The surface that this binder covers on its target, a Knr4/Smi1-like domain-containing protein, is made of loops, strands and a helical stretch. It combines a group of acidic side chains with two tyrosines and a loop of mostly small or nonpolar residues. The binder is a 67-residue minibinder that meets it with two helices.

Target sequence: MNKEEIRKNIHELEERLNIIFPQLYIDFLSEINDGDVFEIDNSGVSLYSYSDLEERNRTYQIRDYEPNYFMIGQDGDLGYFINTSNPKDNSIYSNDLGALGSLEMKKESASIFDFIGKTW

Starting binder sequence: SPSPEERKRQRKLKRAERNVRKAKRRFAKMMAGFAAAGLAGSPSAVRIRERFKQVLAIREQDVRDAQ

Predicted starting complex, target first:
């Protein structure tokens, strides 16, 4: 599947979910093939392809606990999120999946590319 | 030798198993923090224990699905 088809599918996902992904996240997400997982070296963090996002967010009931965020990856019980209430916010956030709704989101990086490229 | 599909399944299984181990370790650390603060019975600690059970069940199902 080429990048153009992936971007079209990402746009269709945004419409189906009635959310707008931050542009830098879309840029990253368009590089991941359907059904693949992007693993950040030396970190244990896995970032999902566009085709897994809806199921992962549904299964973990993210909307019930954090309706303004959307889960994009995980490392064990630690989840990683984008802010879907402000499309201009490119930041990546984290929270313990077991503590959603009980602990505040932690800002990890200003963008997905800063997040992937930091020292791990 | 394993097929491309079998290699993908094995990577998924290893990742799911790692996630279970890390989840248990992170949970134990968080609960120890509540205990050290004298908050083990607090509403927040109770909610986190309840949610962790749900999350652990999800991760254990991921392991079963990858087998």
């Amino acid at each position: 599947m080429n990048k153009e088809e992936i971007r079209k599918n990402i746009h269709e996902l945004e419409e189906r979910l009635n959310i707008i992904f931050p542009q830098l996240y879309i840029d990253f997400l368009s590089e991941i093939n359907d059904g693949d997982v992007f693993e950040i070296d030396n970190s244990g963090v896995s970032l999902y392809s566009y085709s897994d996002l809806e199921e992962r967010n549904r299964t973990y009931q993210i909307r019930d606990y954090e309706p303004n965020y959307f889960m994009i990856g995980q490392d064990g019980d630690l989840g990683y999120f984008i802010n879907t209430s402000n499309p201009k916010d490119n930041s990546i956030y984290s929270n313990d999946l077991g503590a959603l709704g009980s602990l505040e989101m932690k800002k990890e990086s200003a963008s997905i590319f800063d997040f992937i490229g930091k020292t791990w | 030798s394993p097929s491309p599909e079998e290699r993908k399944r094995q990577r998924k299984l290893k990742r799911a198993e790692r996630n279970v181990r890390k989840a248990k370790r992170r949970f134990a650390k968080m609960m120890a923090g509540f205990a050290a603060a004298g908050l083990a019975g607090s509403p927040s600690a109770v909610r986190i224990r309840e949610r962790f059970k749900q999350v652990l069940a999800i991760r254990e199902q991921d392991v079963r699905d990858a087998q």

All structures and binding effects described here come from computation, not from experiment. Each variant is made from the best design so far, called the reference, and compared with it. The starting binder is the first reference.

## Variant 1: position 51

What happens when the binder's second helix is changed from R to A at position 51?

Prediction: The variant ranks worse and is set aside. Binder R51 hydrogen-bonds to the backbone of target Y60 and L97 and lies against Y65 and G98. Alanine has neither that reach nor the side-chain donors, which may be why the binder cannot be placed confidently.

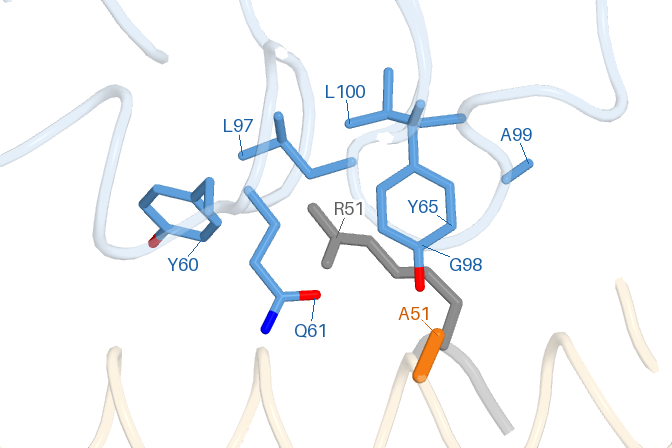
R to A at position 51 near target Y60, Y65, L97 and G98, with the old side chain gray, the new one orange and target residues blue. Throughout, dashed lines are the polar contacts of just the one model drawn; only those that persist from model to model count as bonds in the text.

## Variant 2: positions 48 and 54

How does the second helix respond to I to S at position 48 together with Q to A at position 54?

Prediction: The pair is computed to be unfavorable. In the reference, I48 rests on target A99 and S102, and Q54 hydrogen-bonds to target Y65. The shorter replacements probably give up these contacts, but the modelled complex is uncertain and neither change can be blamed alone.

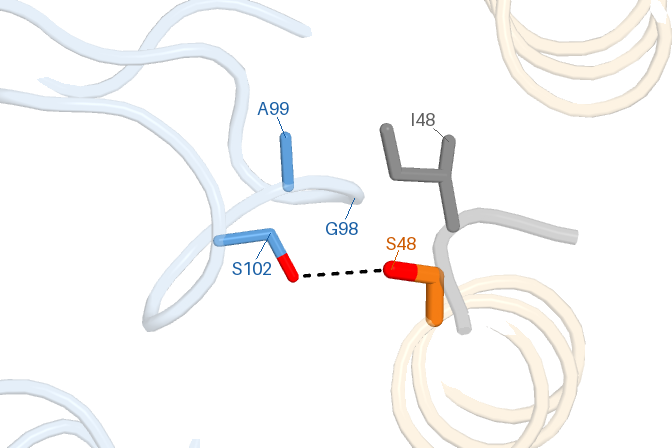
I to S at position 48, beside target G98, A99 and S102.

## Variant 3: position 44

Does S to L at position 44, early in the second helix, matter?

Prediction: The change is predicted to be neutral and is not kept. Serine has no steady target contact, and leucine only grazes target S102. Elsewhere, binder M30 loses its contact with target A99.

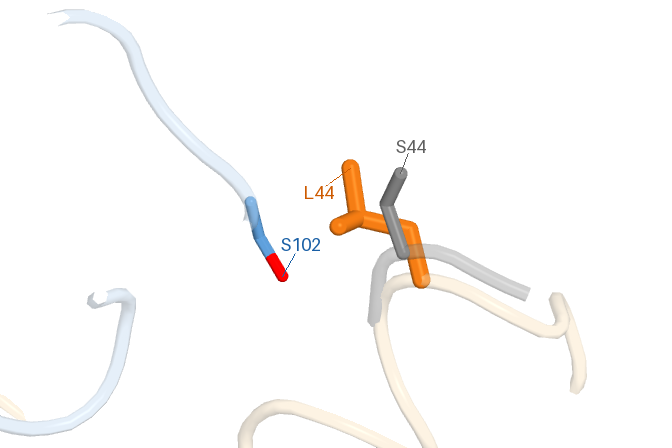
S to L at position 44, beside target S102.

## Variant 4: position 58

What follows from I to M at position 58 in the second helix?

Prediction: This is predicted to diminish binding. Binder I58 sits against target T59 and Y60, while the methionine variant has no reliable placement. Both residues are hydrophobic, so isoleucine's compact, branched shape may be what suits the site.

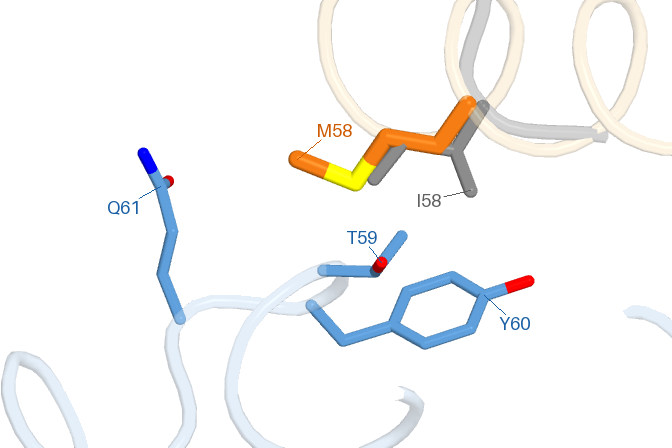
I to M at position 58, beside target T59, Y60 and Q61.

## Variant 5: position 48

How does I to W at position 48 compare with the reference?

Prediction: It is inferior by the score. Isoleucine fits against target A99 and S102, but with tryptophan the binding geometry is unresolved. The large ring may be too bulky to lie against this loop.

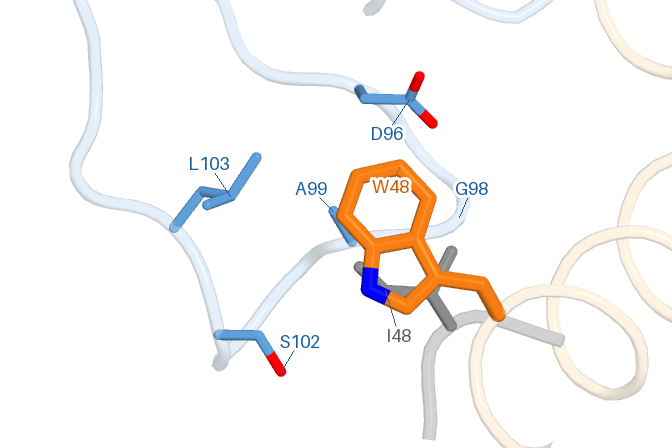
I to W at position 48, with target D96, G98, A99, S102 and L103.

## Variant 6: positions 51 and 54

What is the effect of R to L at position 51 plus Q to L at position 54?

Prediction: The combination is predicted to be deleterious. Leucine side chains cannot reproduce the hydrogen bonds from binder R51 to the target backbone or from binder Q54 to target Y65. That loss is a plausible cause, though no trustworthy complex emerges and the two effects are not separated.

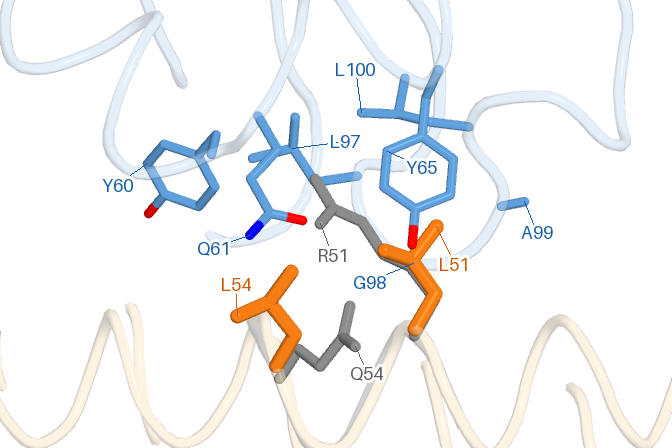
R to L at position 51 and Q to L at position 54, near target Y60, Y65 and L97.

## Variant 7: positions 23 and 59

Suppose each helix takes a change, A to R at position 23 and R to I at position 59. What results?

Prediction: The variant ranks about level, so the reference stands. Binder R23 keeps alanine's contact with target D77 and adds salt bridges to D77 and D96. Binder I59 touches target D77 but gives up arginine's hydrogen bonds to Y60 and the G76 backbone. Gains and losses may cancel, or both may be small.

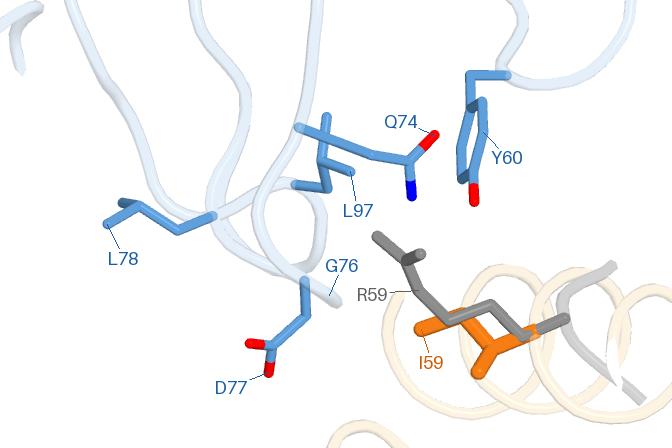
R to I at position 59, near target Y60, Q74, G76 and D77.

## Variant 8: position 58

How does the binder fare with I to N at position 58?

Prediction: It ranks worse. The contact of isoleucine with target T59 and Y60 gives way to an uncertain arrangement. Asparagine is similar in size but polar, so this result and the methionine result together suggest that both shape and hydrophobicity count.

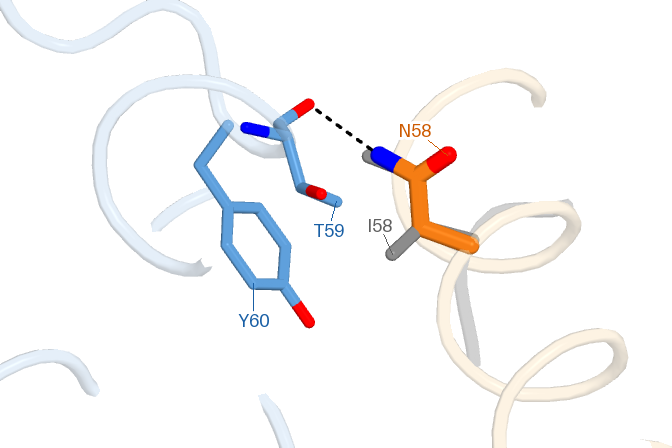
I to N at position 58, beside target T59 and Y60.

## Variant 9: position 55

What does V to A at position 55, midway along the second helix, do?

Prediction: The ranking hardly moves, and valine stays. Binder V55 lies on target Y60 and L97. The alanine variant cannot be positioned with confidence, so the tie is weak evidence that this packing is dispensable.

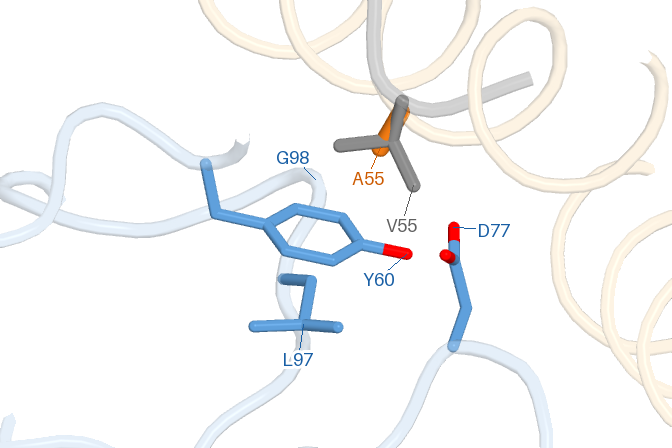
V to A at position 55, with target Y60, D77, L97 and G98.

## Variant 10: position 26

In the first helix, what comes of R to M at position 26?

Prediction: The change is computed to be neutral and is not carried forward. Arginine only skims target D75, D77, L78 and D96, whereas methionine settles against D77. The closer packing may just offset the loss of a positive charge near acidic residues.

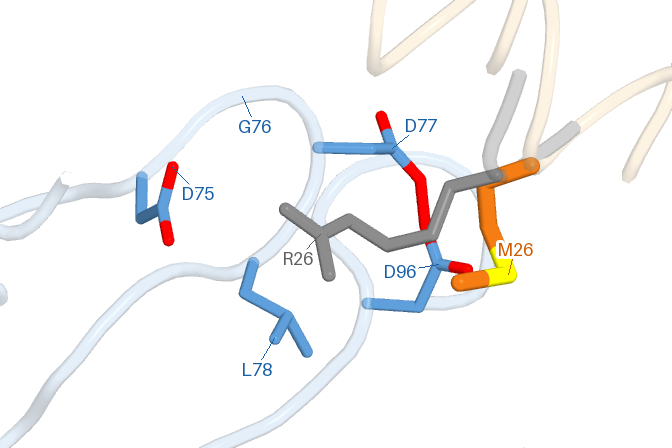
R to M at position 26, near target D75, D77, L78 and D96.

## Variant 11: positions 27 and 44

Where does a binder rank with F to Q at position 27 and S to K at position 44?

Prediction: It ranks better and becomes the reference. Binder K44 lies against target S102, where serine had no steady contact. Position 27, in the first helix, has no lasting target contact with either residue. Lysine's reach is a possible explanation, but the credit belongs to the pair.

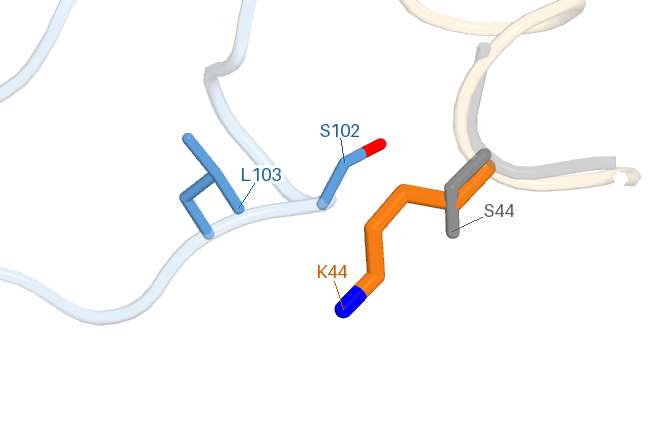
S to K at position 44, beside target S102 and L103.

## Variant 12: position 62

What is expected from D to Q at position 62, late in the second helix?

Prediction: The change is computed to be unfavorable, and aspartate stays. Binder D62 forms a salt bridge with target R56. The glutamine variant yields no dependable placement, plausibly because a neutral amide cannot replace that charge pairing.

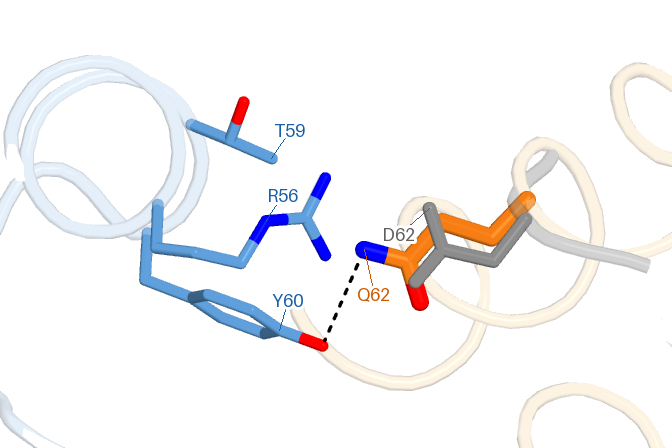
D to Q at position 62, with target R56, T59 and Y60.

## Variant 13: positions 8 and 51

How do K to Y at position 8 and R to W at position 51 act together?

Prediction: The variant ranks far worse. Binder K8, in the first helix, only brushes target G35 and D36, while binder R51 hydrogen-bonds to the backbone of target Y60 and L97. Putting a bulky ring at 51 is the likelier cause, but the new complex is too uncertain to inspect and position 8 may contribute.

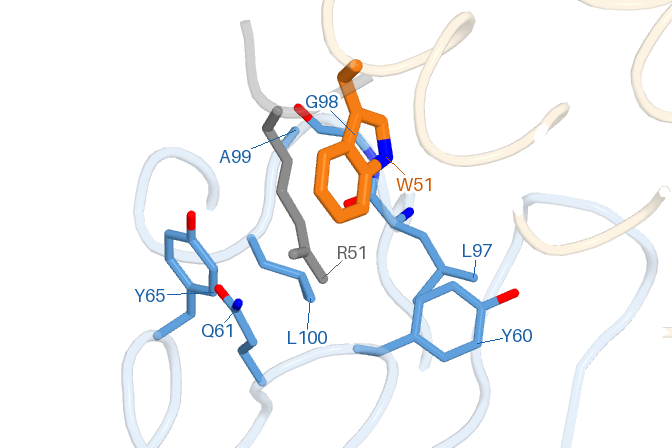
R to W at position 51, near target Y60, Y65, L97 and G98.

## Variant 14: position 52

Does F to Q at position 52, in the second helix, alter the ranking?

Prediction: It is predicted to boost binding greatly, and this variant becomes the reference. Both side chains make only glancing contact with target G98, so the contacts do not explain the gain. A polar residue may suit the binder's own structure here, but that is conjecture.

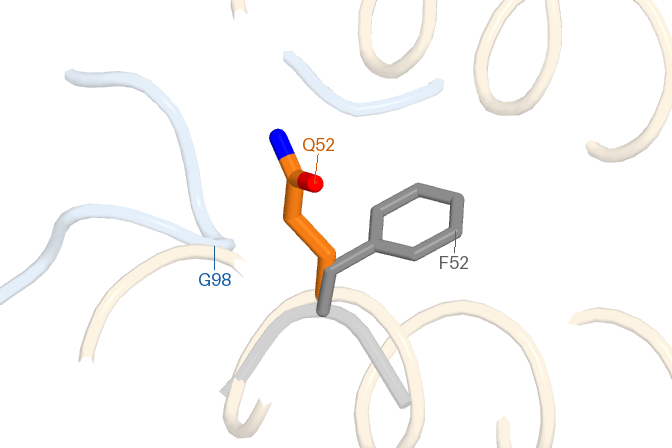
F to Q at position 52, beside target G98.

## Variant 15: position 59

What happens with R to L at position 59?

Prediction: The variant is far superior by the score and becomes the reference. In the outgoing reference, R59 hydrogen-bonds to target Y60, Q74 and the G76 backbone, but also sits close to the positive charge of target R56. Leucine only lightly touches Y60, Q74, G76 and D77. New salt bridges appear elsewhere, from binder R18 to target E39 and from binder R26 to target D77.

Relief of repulsion and better seating of the first helix may outweigh the lost hydrogen bonds. Isoleucine also removes this charge in variant 7 without a gain, so side-chain shape, the accompanying change or the different reference probably matters too.

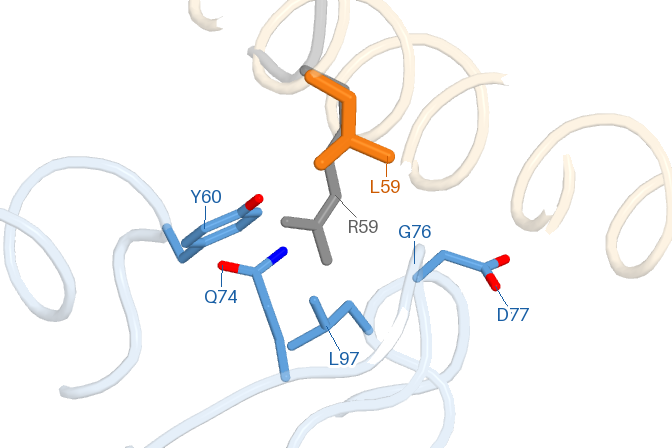
R to L at position 59, with target Y60, Q74, G76, D77 and L97.

## Variant 16: positions 51 and 55

How does R to L at position 51 fare alongside V to I at position 55?

Prediction: The pair is predicted to be neutral and is not adopted. Binder L51 still lies against target Y65 and G98 but lacks the backbone hydrogen bonds. Binder I55 keeps valine's current contacts with target D77 and L97 and adds Y60. Binder I48 and L59 gain contacts with target L103 and D77 respectively, while binder K44 leaves S102. Extra packing may compensate for the missing hydrogen bonds.

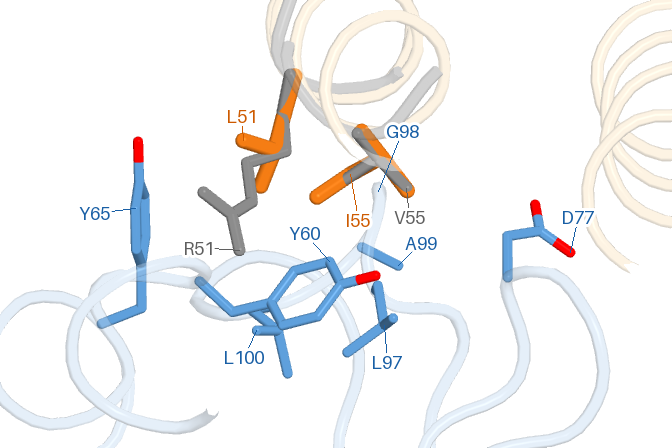
R to L at position 51 and V to I at position 55, near target Y60, Y65, D77 and L97.

## Variant 17: position 44

What does K to S at position 44, a return to the starting residue, do?

Prediction: It ranks about the same, and the reference keeps lysine. Serine loses the contact with target S102 at no evident cost. This suggests that position 27 contributes to the gain in variant 11, or that later changes make lysine redundant.

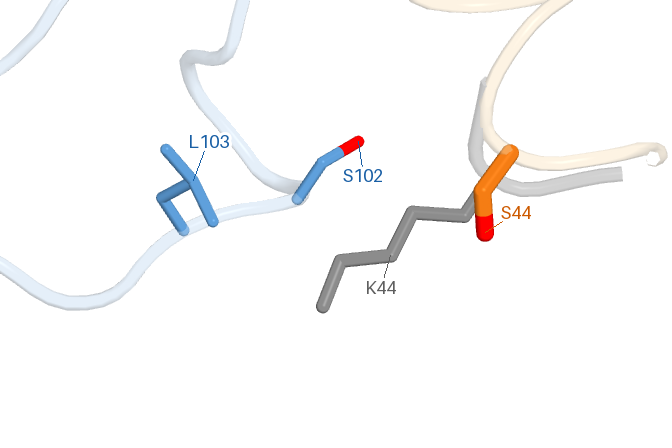
K to S at position 44, beside target S102 and L103.

## What the predictions favor

The best design is variant 15, which ranks far better than the start and has a confidently modelled interface. It carries F to Q at positions 27 and 52, S to K at position 44 and R to L at position 59.

Final binder sequence: SPSPEERKRQRKLKRAERNVRKAKRRQAKMMAGFAAAGLAGSPKAVRIRERQKQVLAILEQDVRDAQ

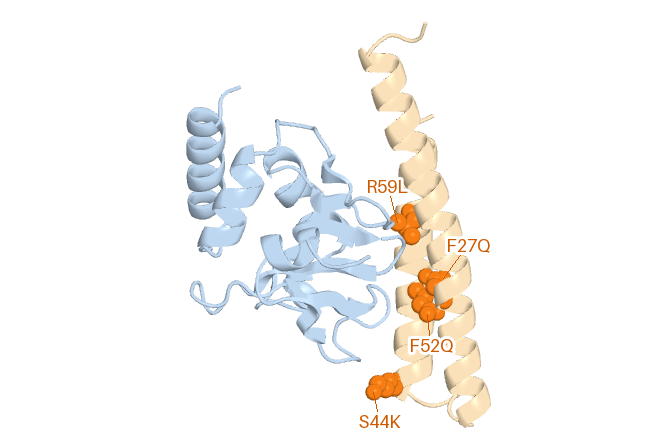
The whole final complex, with the target pale blue, the binder pale orange and side chains that differ from the start as orange spheres.

On the first helix, the best model sets positive side chains against the target's acids: binder R15 and R18 pair with E39, K22 with D75 and R26 with D77. Binder N19 hydrogen-bonds to the target G76 backbone. Most of these positions are not tested individually.

On the second helix, the predictions favor branched hydrophobic residues: I48 against target A99 and S102, V55 against L97, and I58 against T59 and Y60. They also favor arginine at 51 to reach the target backbone, an acid at 62 to meet target R56, and leucine over arginine at 59. Glutamine is preferred to phenylalanine at 52, and possibly at 27, while position 44 is tolerant.

The predictions argue against tryptophan at 48, methionine or asparagine at 58, and losing the charge at 62. They also caution against replacing R51, which is tolerated only with leucine, alongside I55 in an already improved binder.